# Recognition of YbeY by a helical minibinder

The target is YbeY from Alphaproteobacteria, an endoribonuclease involved in ribosomal RNA maturation.

Target sequence: MSTPLEIELVEQAGDWSQFDAEALLAGLPAAVAAHERADGVVTVALADDATLRDLNSRFRGKDRPTNVLSFPAAGIGVGGEDHHLGDVILARETLWREAAEQNKKPEHHFIHLVAHGILHVLGHDHIEDDEAERMEALEVAILAEMGVPDPYAETEAGAAFASSTRN

The starting design, an 80-residue minibinder: SLPEELIEKFKKVGDIDLLMHLSAMRILKEFEKEAKTQDFEDVLERYGNYLRKLFEQSGAYSEEEIEKMVKIFKEFYRSQ

Predicted starting complex, target first:
Amino acid sequence: MSTPLEIELVEQAGDWSQFDAEALLAGLPAAVAAHERADGVVTVALADDATLRDLNSRFRGKDRPTNVLSFPAAGIGVGGEDHHLGDVILARETLWREAAEQNKKPEHHFIHLVAHGILHVLGHDHIEDDEAERMEALEVAILAEMGVPDPYAETEAGAAFASSTRN
Amino acid sequence: SLPEELIEKFKKVGDIDLLMHLSAMRILKEFEKEAKTQDFEDVLERYGNYLRKLFEQSGAYSEEEIEKMVKIFKEFYRSQ
């Protein structure tokens, strides 16, 4: 009955050929499962700024960043044991720009944004300060299992990310 | 693919954003799997209802648009 967390990767827009996204995310389901109960499938859609601007315009909450958007599933189940948990959608251009601005490897930033989006799909939030601290602590722990440095370690880089992802 | 072709037809009725596109694709792919092993008209009606519910929950479409898209779904697959 229970299915472990799986990532369904979908290329929708933008040039993602510089990443082996499947390889980069291969350990992430296990890393999340070490810290969170998650059974089902999260769709990770590789897209572009235009796509996320459109989605953000349609569904924008105040102060929501445009680098990644997360949408928990609507609850319409089809088929037997396939449990879709939600969608995480990434903007290619913004991802690369932020990595450069924050002096991060694009691969590390990518893994961070996907982990961030998965936690949103699982019901985590960062609207309140204590929620943000808990979510950031989970992100750091998950990323450490992936070999990704703490994205909040440098004051300017960490502050920039926290500001860009608050919604 | 047939689901992708059908979604292009839906786009002529109402605006289909990426989320709706991904959700509709999941429903249509499961429809095709079940239609291979179960009564075609029964599966068609059930999945028409799944699509109706998807479109209704979005809040983005009128009842007329939703019924038109469900009708397009049924006619599309009956013609295959």

The site on the target runs from a helical flank (Thr51, Leu55, Arg58, Phe59), across strands bearing Phe71, Asp87 and Ile89, to a loop containing Ile76 and Val78. The binder lays its second helix across this surface, with Leu18, Leu19 and Leu22 facing the target. Its Asp15 forms a salt bridge with target Arg58, and its third helix meets the loop.

Structures and binding changes alike are computed, not measured, and reflect how a predictive model judges each variant's interface. Every round makes substitutions in the best binder so far, called the template.

## Round 1: positions 26 and 57

Arg26 to Leu with Gln57 to Glu is predicted to impair binding. In the template, Arg26 hydrogen-bonds to target Thr43 and His84 and pairs with target Asp87, whereas Gln57 only grazes the target's loop. The variant cannot be placed reliably on YbeY. Leucine can make none of arginine's polar contacts, a plausible cause, although the new charge at 57 may contribute. The starting design remains the template.

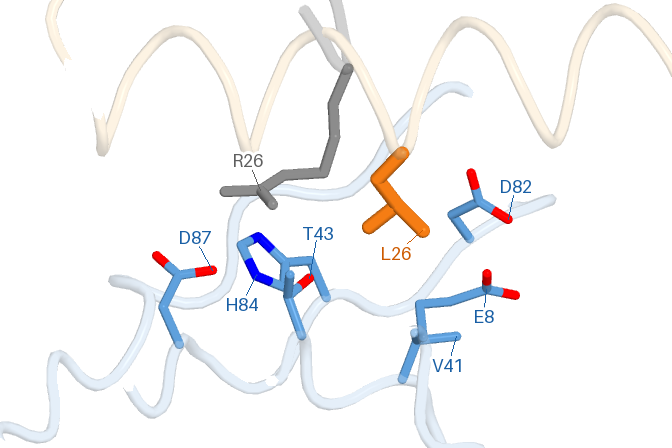
Binder Arg26 to Leu, with the old side chain gray, the new one orange, and target residues including Thr43, His84 and Asp87 blue. Dashes in these pictures mark polar contacts in a single prediction; a bond that most other predictions lack is treated as absent in the text.

## Round 2: positions 12, 23 and 70

With Lys12 to Glu, Ser23 to Arg and Val70 to Ile, predicted binding is greatly improved. Ser23, in the second helix, makes no lasting contact. The longer arginine reaches target Asp87 to form a salt bridge and hydrogen-bonds to the backbone of target Phe71 and Pro72. Nearby, binder Arg26 trades target Asp87 for Glu8 and loses its hydrogen bond to target His84.

Positions 12 and 70 have no steady contact before or after, so Arg23 is the likeliest contributor, though it is not tested alone. All three substitutions enter the template.

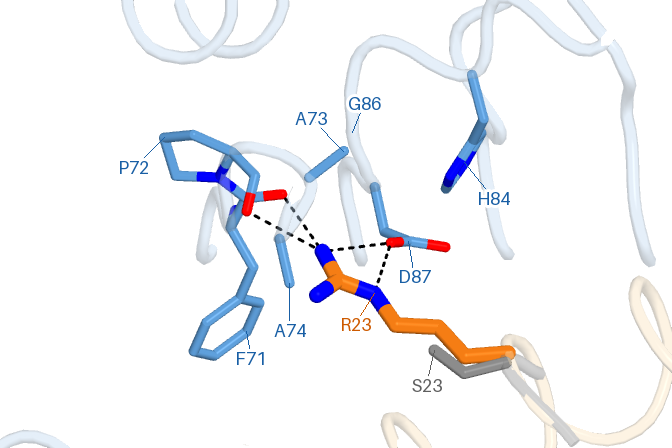
Binder Ser23 to Arg beside target Phe71, Pro72 and Asp87.

## Round 3: positions 23, 26 and 53

The combination of Arg23 to Lys, Arg26 to Lys and Lys53 to Thr comes out far behind in the prediction. The template's arginines engage an acidic patch, Arg23 at target Asp87 and Arg26 at target Glu8 and Asp82, while Lys53 rests on target Ile76. No dependable binding orientation emerges for the variant. Lysine preserves the charge, so arginine's reach and branched hydrogen-bonding group may matter, but shortening residue 53 could also be costly.

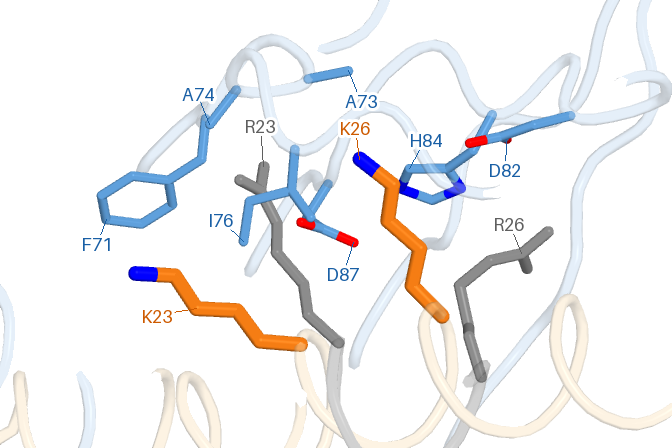
Binder Arg23 to Lys and Arg26 to Lys near target Phe71, Asp82, His84 and Asp87.

## Round 4: positions 17, 18 and 53

Asp17 to Phe, Leu18 to His and Lys53 to Tyr are together predicted to be severely damaging. Asp17 lies against target Leu55 and Arg58, and Leu18 against target Gln12, Thr51 and Ile89. Removing an acid beside arginine and putting a polar ring on a partly hydrophobic patch are both plausible liabilities. The variant's placement is too uncertain to show which matters, and the template stands.

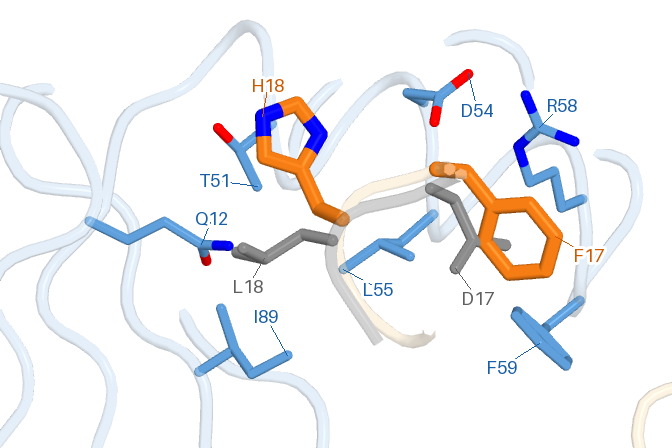
Binder Leu18 to His and Asp17 to Phe near target Thr51, Leu55, Arg58 and Ile89.

## Round 5: positions 25, 30 and 57

Met25 to Lys, Glu30 to Lys and Gln57 to Ser leave predicted binding essentially unchanged. Residue 30 gives up its contact with target Val78 for a salt bridge with target Asp82. Residue 25 stays out of steady contact, and residue 57 remains marginal. The new ion pair may simply offset the lost packing, since surface salt bridges must compete with water. None of these substitutions is kept.

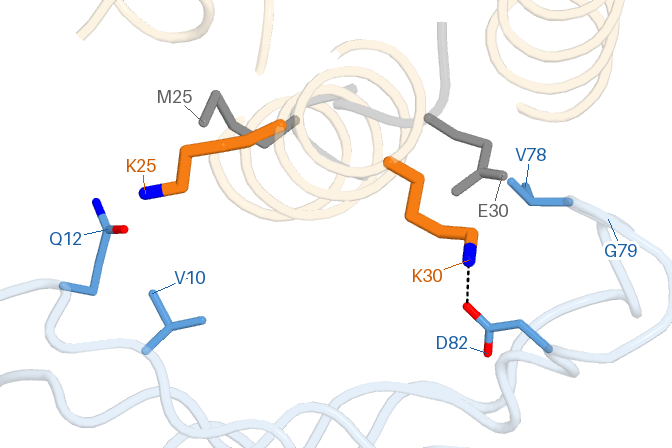
Binder Glu30 to Lys and Met25 to Lys with target Gln12, Val78 and Asp82.

## Round 6: positions 19, 26 and 53

After Leu19 to Glu, Arg26 to Lys and Lys53 to Met, predicted binding is sharply reduced. Leu19 sits against target Phe59, Phe71 and Asp87. Glutamate would bring a negative charge up to aromatic rings and another carboxylate, which looks unfavorable. This remains an inference, because the variant yields no trustworthy complex and two other contacting residues change with it.

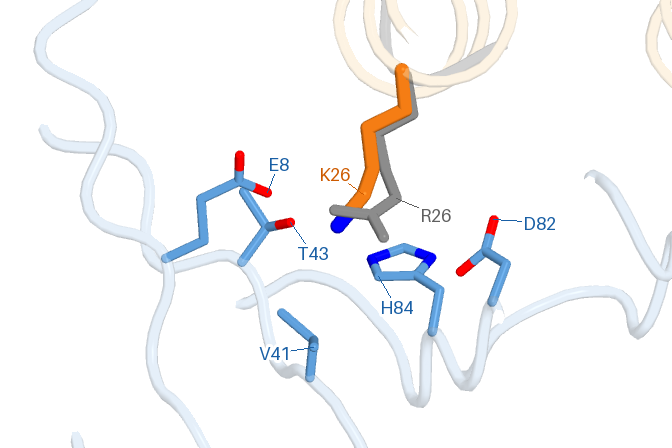
Binder Arg26 to Lys, with the variant overlaid on the template's pose, near target Glu8, Asp82 and His84.

## Round 7: positions 23 and 30

Pairing Arg23 to Leu with Glu30 to Asp is predicted to impair binding greatly. Leucine can replace neither the salt bridge to target Asp87 nor the backbone hydrogen bonds, and aspartate has less reach toward target Val78. The model finds no convincing placement for this variant. Loss of arginine's polar contacts seems the more likely cause.

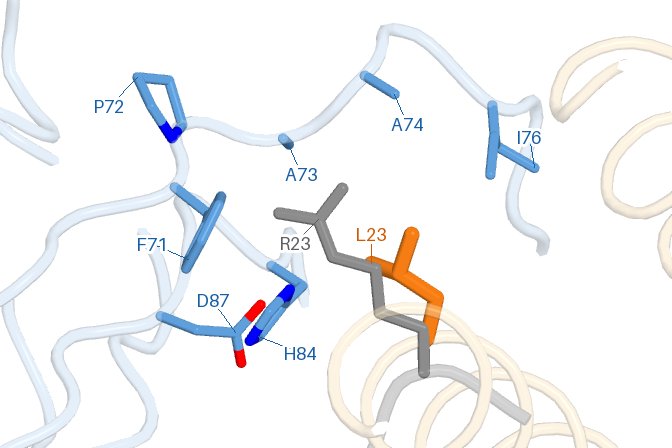
Binder Arg23 to Leu with target Phe71, Pro72 and Asp87.

## Round 8: positions 23, 53 and 70

A variant carrying Arg23 to Ala, Lys53 to Gln and Ile70 to Val comes out behind in the prediction. Ala23 makes no steady contact, Gln53 only brushes target Ile76, and residue 70 remains uninvolved. Binder Arg26 also loses its salt bridge to target Glu8, and binder Leu22 leaves target Ile89. Both contacts first appear alongside Arg23, suggesting that it helps seat the surrounding helix. The round 2 design is still the template.

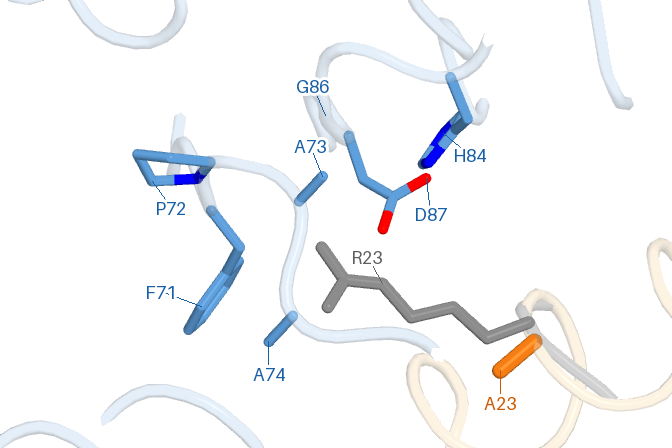
Binder Arg23 to Ala near target Phe71, Pro72 and Asp87.

## Round 9: positions 18, 30 and 57

Leu18 to Phe, Glu30 to Phe and Gln57 to Lys are jointly predicted to be advantageous. Phe18 keeps leucine's contacts with target Gln12, Thr51 and Ile89 and extends to target Ala45, Ala47 and Leu55, where the small alanines appear to leave room for a ring. Phe30 lies across target Val78 and Asp82. In the third helix, Lys57 turns a glancing contact into packing against target Ala74 and Ile76, with a hydrogen bond to that alanine's backbone.

Each substitution enlarges the interface, so none can claim the gain alone. All three are carried forward.

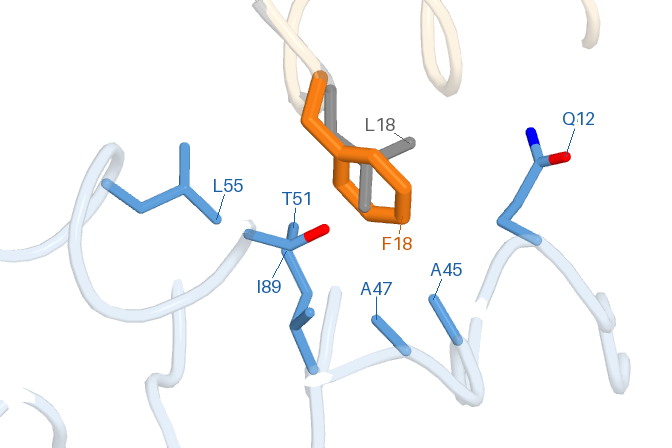
Binder Leu18 to Phe among target Gln12, Ala45, Ala47, Thr51, Leu55 and Ile89.

## Round 10: positions 18 and 26

With Phe18 to His and Arg26 to Lys, predicted binding is greatly reduced. His18 makes a backbone hydrogen bond with target Gln12 and still touches target Thr51 and Leu55, but loses target Ala45, Ala47 and Ile89. Lys26 keeps the salt bridge to target Glu8 but not the one to Asp82. The new hydrogen bond apparently cannot repay the combined loss of nonpolar packing and charge pairing.

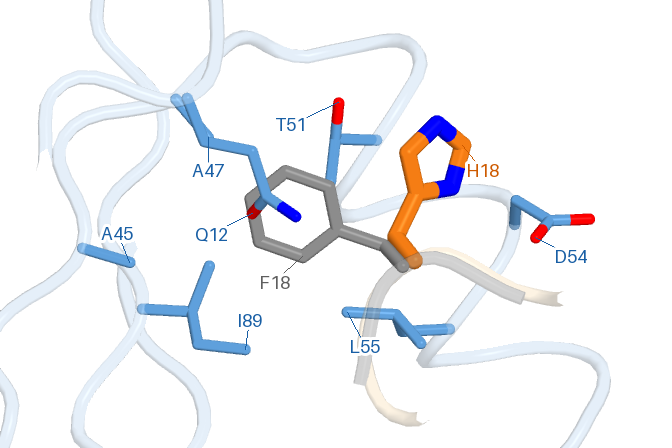
Binder Phe18 to His with target Gln12, Ala45, Thr51, Leu55 and Ile89.

## Round 11: positions 15, 17 and 19

Asp15 to Trp, Asp17 to Tyr and Leu19 to Val put the design far behind in the prediction. Trp15 touches target Arg58 but cannot form the former salt bridge, and Tyr17 leaves that arginine, retaining only target Phe59. Val19 keeps target Phe71 and meets target Leu55 in place of Phe59 and Asp87. Binder Phe18 and Leu22 also lose some packing on the strands. Aromatic bulk seems a poor replacement for acids beside target Arg58, though the shorter valine may share the blame.

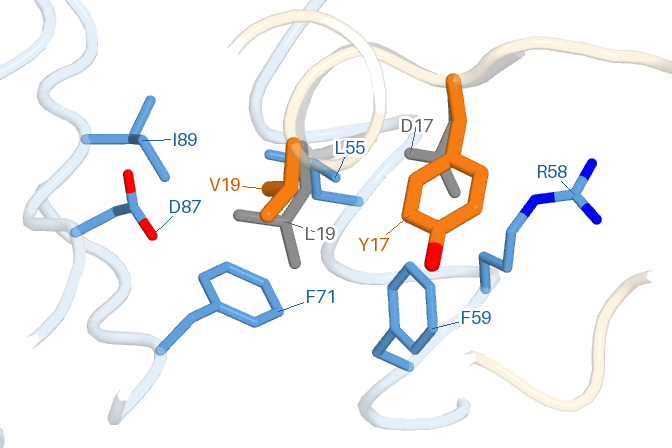
Binder Leu19 to Val and Asp17 to Tyr beside target Leu55, Arg58, Phe59 and Phe71.

## Round 12: positions 18 and 23

Phe18 to Leu combined with Arg23 to Ala is predicted to be highly damaging. Leucine no longer reaches target Ala45 and Ala47, and alanine forfeits all of arginine's contacts. Binder Leu22 shifts toward target Thr43 and Asp87, and binder Arg26 regains a hydrogen bond to target His84, but these adjustments evidently do not compensate.

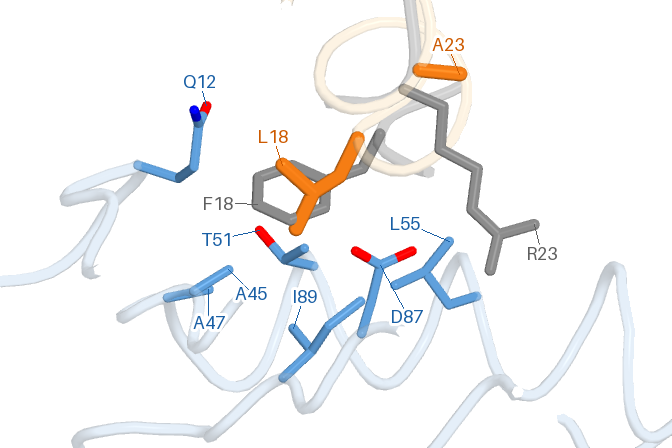
Binder Phe18 to Leu and Arg23 to Ala with target Ala45, Ala47, Asp87 and Ile89.

## Round 13: positions 17, 26 and 53

Together, Asp17 to Lys, Arg26 to His and Lys53 to Tyr are predicted to impair binding severely. The variant has no reliable orientation, so any explanation rests on the template. Lys17 would put a positive charge beside target Arg58, while histidine, shorter than arginine and mostly neutral, is unlikely to span target Glu8 and Asp82. The effect of tyrosine near target Ile76 cannot be separated. The round 9 design stays as template.

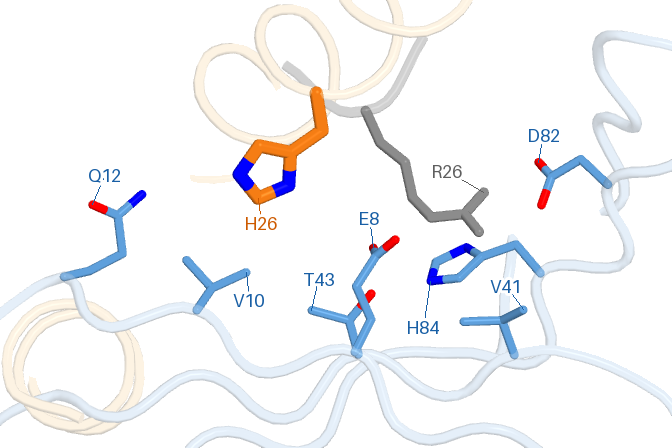
Binder Arg26 to His, with the variant overlaid on the template's pose, near target Glu8, Asp82 and His84.

## Round 14: positions 14 and 21

Gly14 to Ala with His21 to Lys is predicted to improve binding. His21 hardly reaches target Gln12, whereas the longer, flexible lysine hydrogen-bonds to it. Binder Arg23 also gains contact with target Ala73, although binder Leu54 loses target Ile76. Residue 14 has no steady contact in either form. Alanine might stiffen the binder's loop, but the contacts cannot show this. Both substitutions join the template.

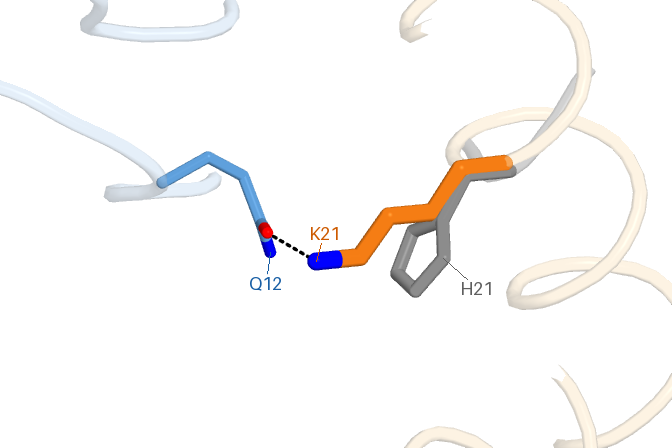
Binder His21 to Lys beside target Gln12.

## Round 15: positions 18, 23 and 57

Following Phe18 to Leu, Arg23 to Ser and Lys57 to Gln, predicted binding is greatly reduced. Each restores a starting residue. Leu18 loses target Ala45, Ala47 and Leu55, Ser23 has no lasting partner, and Gln57 keeps target Ile76 but releases Ala74. Binder Arg26 returns to target Asp87, and binder Leu22 loses packing. These losses are consistent with the earlier gains at the same positions, without revealing each one's share.

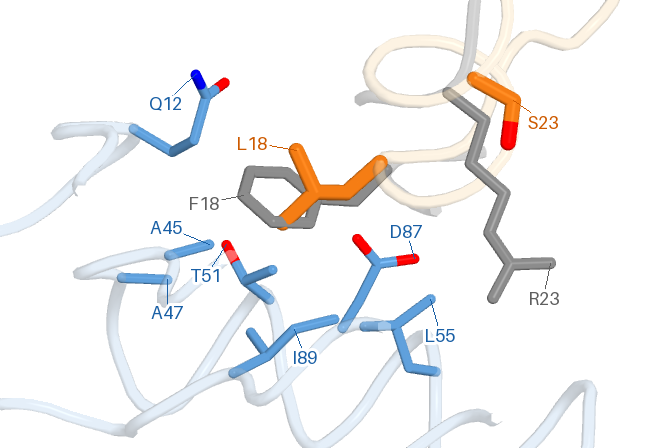
Binder Phe18 to Leu and Arg23 to Ser near target Ala45, Ala47, Leu55 and Asp87.

## The resulting design

The best design overall is that of round 14, far ahead of the start in predicted binding and with a confidently modelled interface. It carries Lys12 to Glu, Gly14 to Ala, Leu18 to Phe, His21 to Lys, Ser23 to Arg, Glu30 to Phe, Gln57 to Lys and Val70 to Ile.

Final sequence: SLPEELIEKFKEVADIDFLMKLRAMRILKFFEKEAKTQDFEDVLERYGNYLRKLFEKSGAYSEEEIEKMIKIFKEFYRSQ

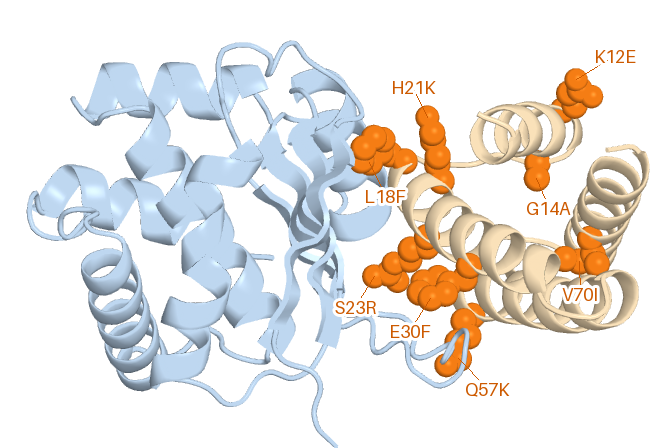
The whole final complex, with the target pale blue, the binder pale orange and side chains that differ from the start as orange spheres.

## What YbeY asks of a binder

The predictions favor a second helix that offers a hydrophobic cluster followed by a pair of arginines. Phe18 covers the target patch around Ala45, Leu55 and Ile89, Leu22 packs alongside it, and Leu19 meets target Phe59 and Phe71. Arg23 links target Asp87 to the backbone of target Phe71 and Pro72, while Arg26 bridges target Glu8 and Asp82.

Around this core, the favored design has acids at 15 and 17 beside target Arg58 and a long hydrogen-bond donor at 21 for target Gln12. Binder Ile27, Phe30, Tyr47 and Tyr50 present nonpolar surface to target Val78. Lysines at 53 and 57 lie against target Ile76, with Lys57 also bonding to the loop's backbone.

Because substitutions always come in groups, these individual preferences are inferred. The predictions disfavor variants that replace either arginine, even with lysine, that put smaller or more polar residues at 18 or 19, or that exchange the acids near target Arg58 for aromatic or basic side chains.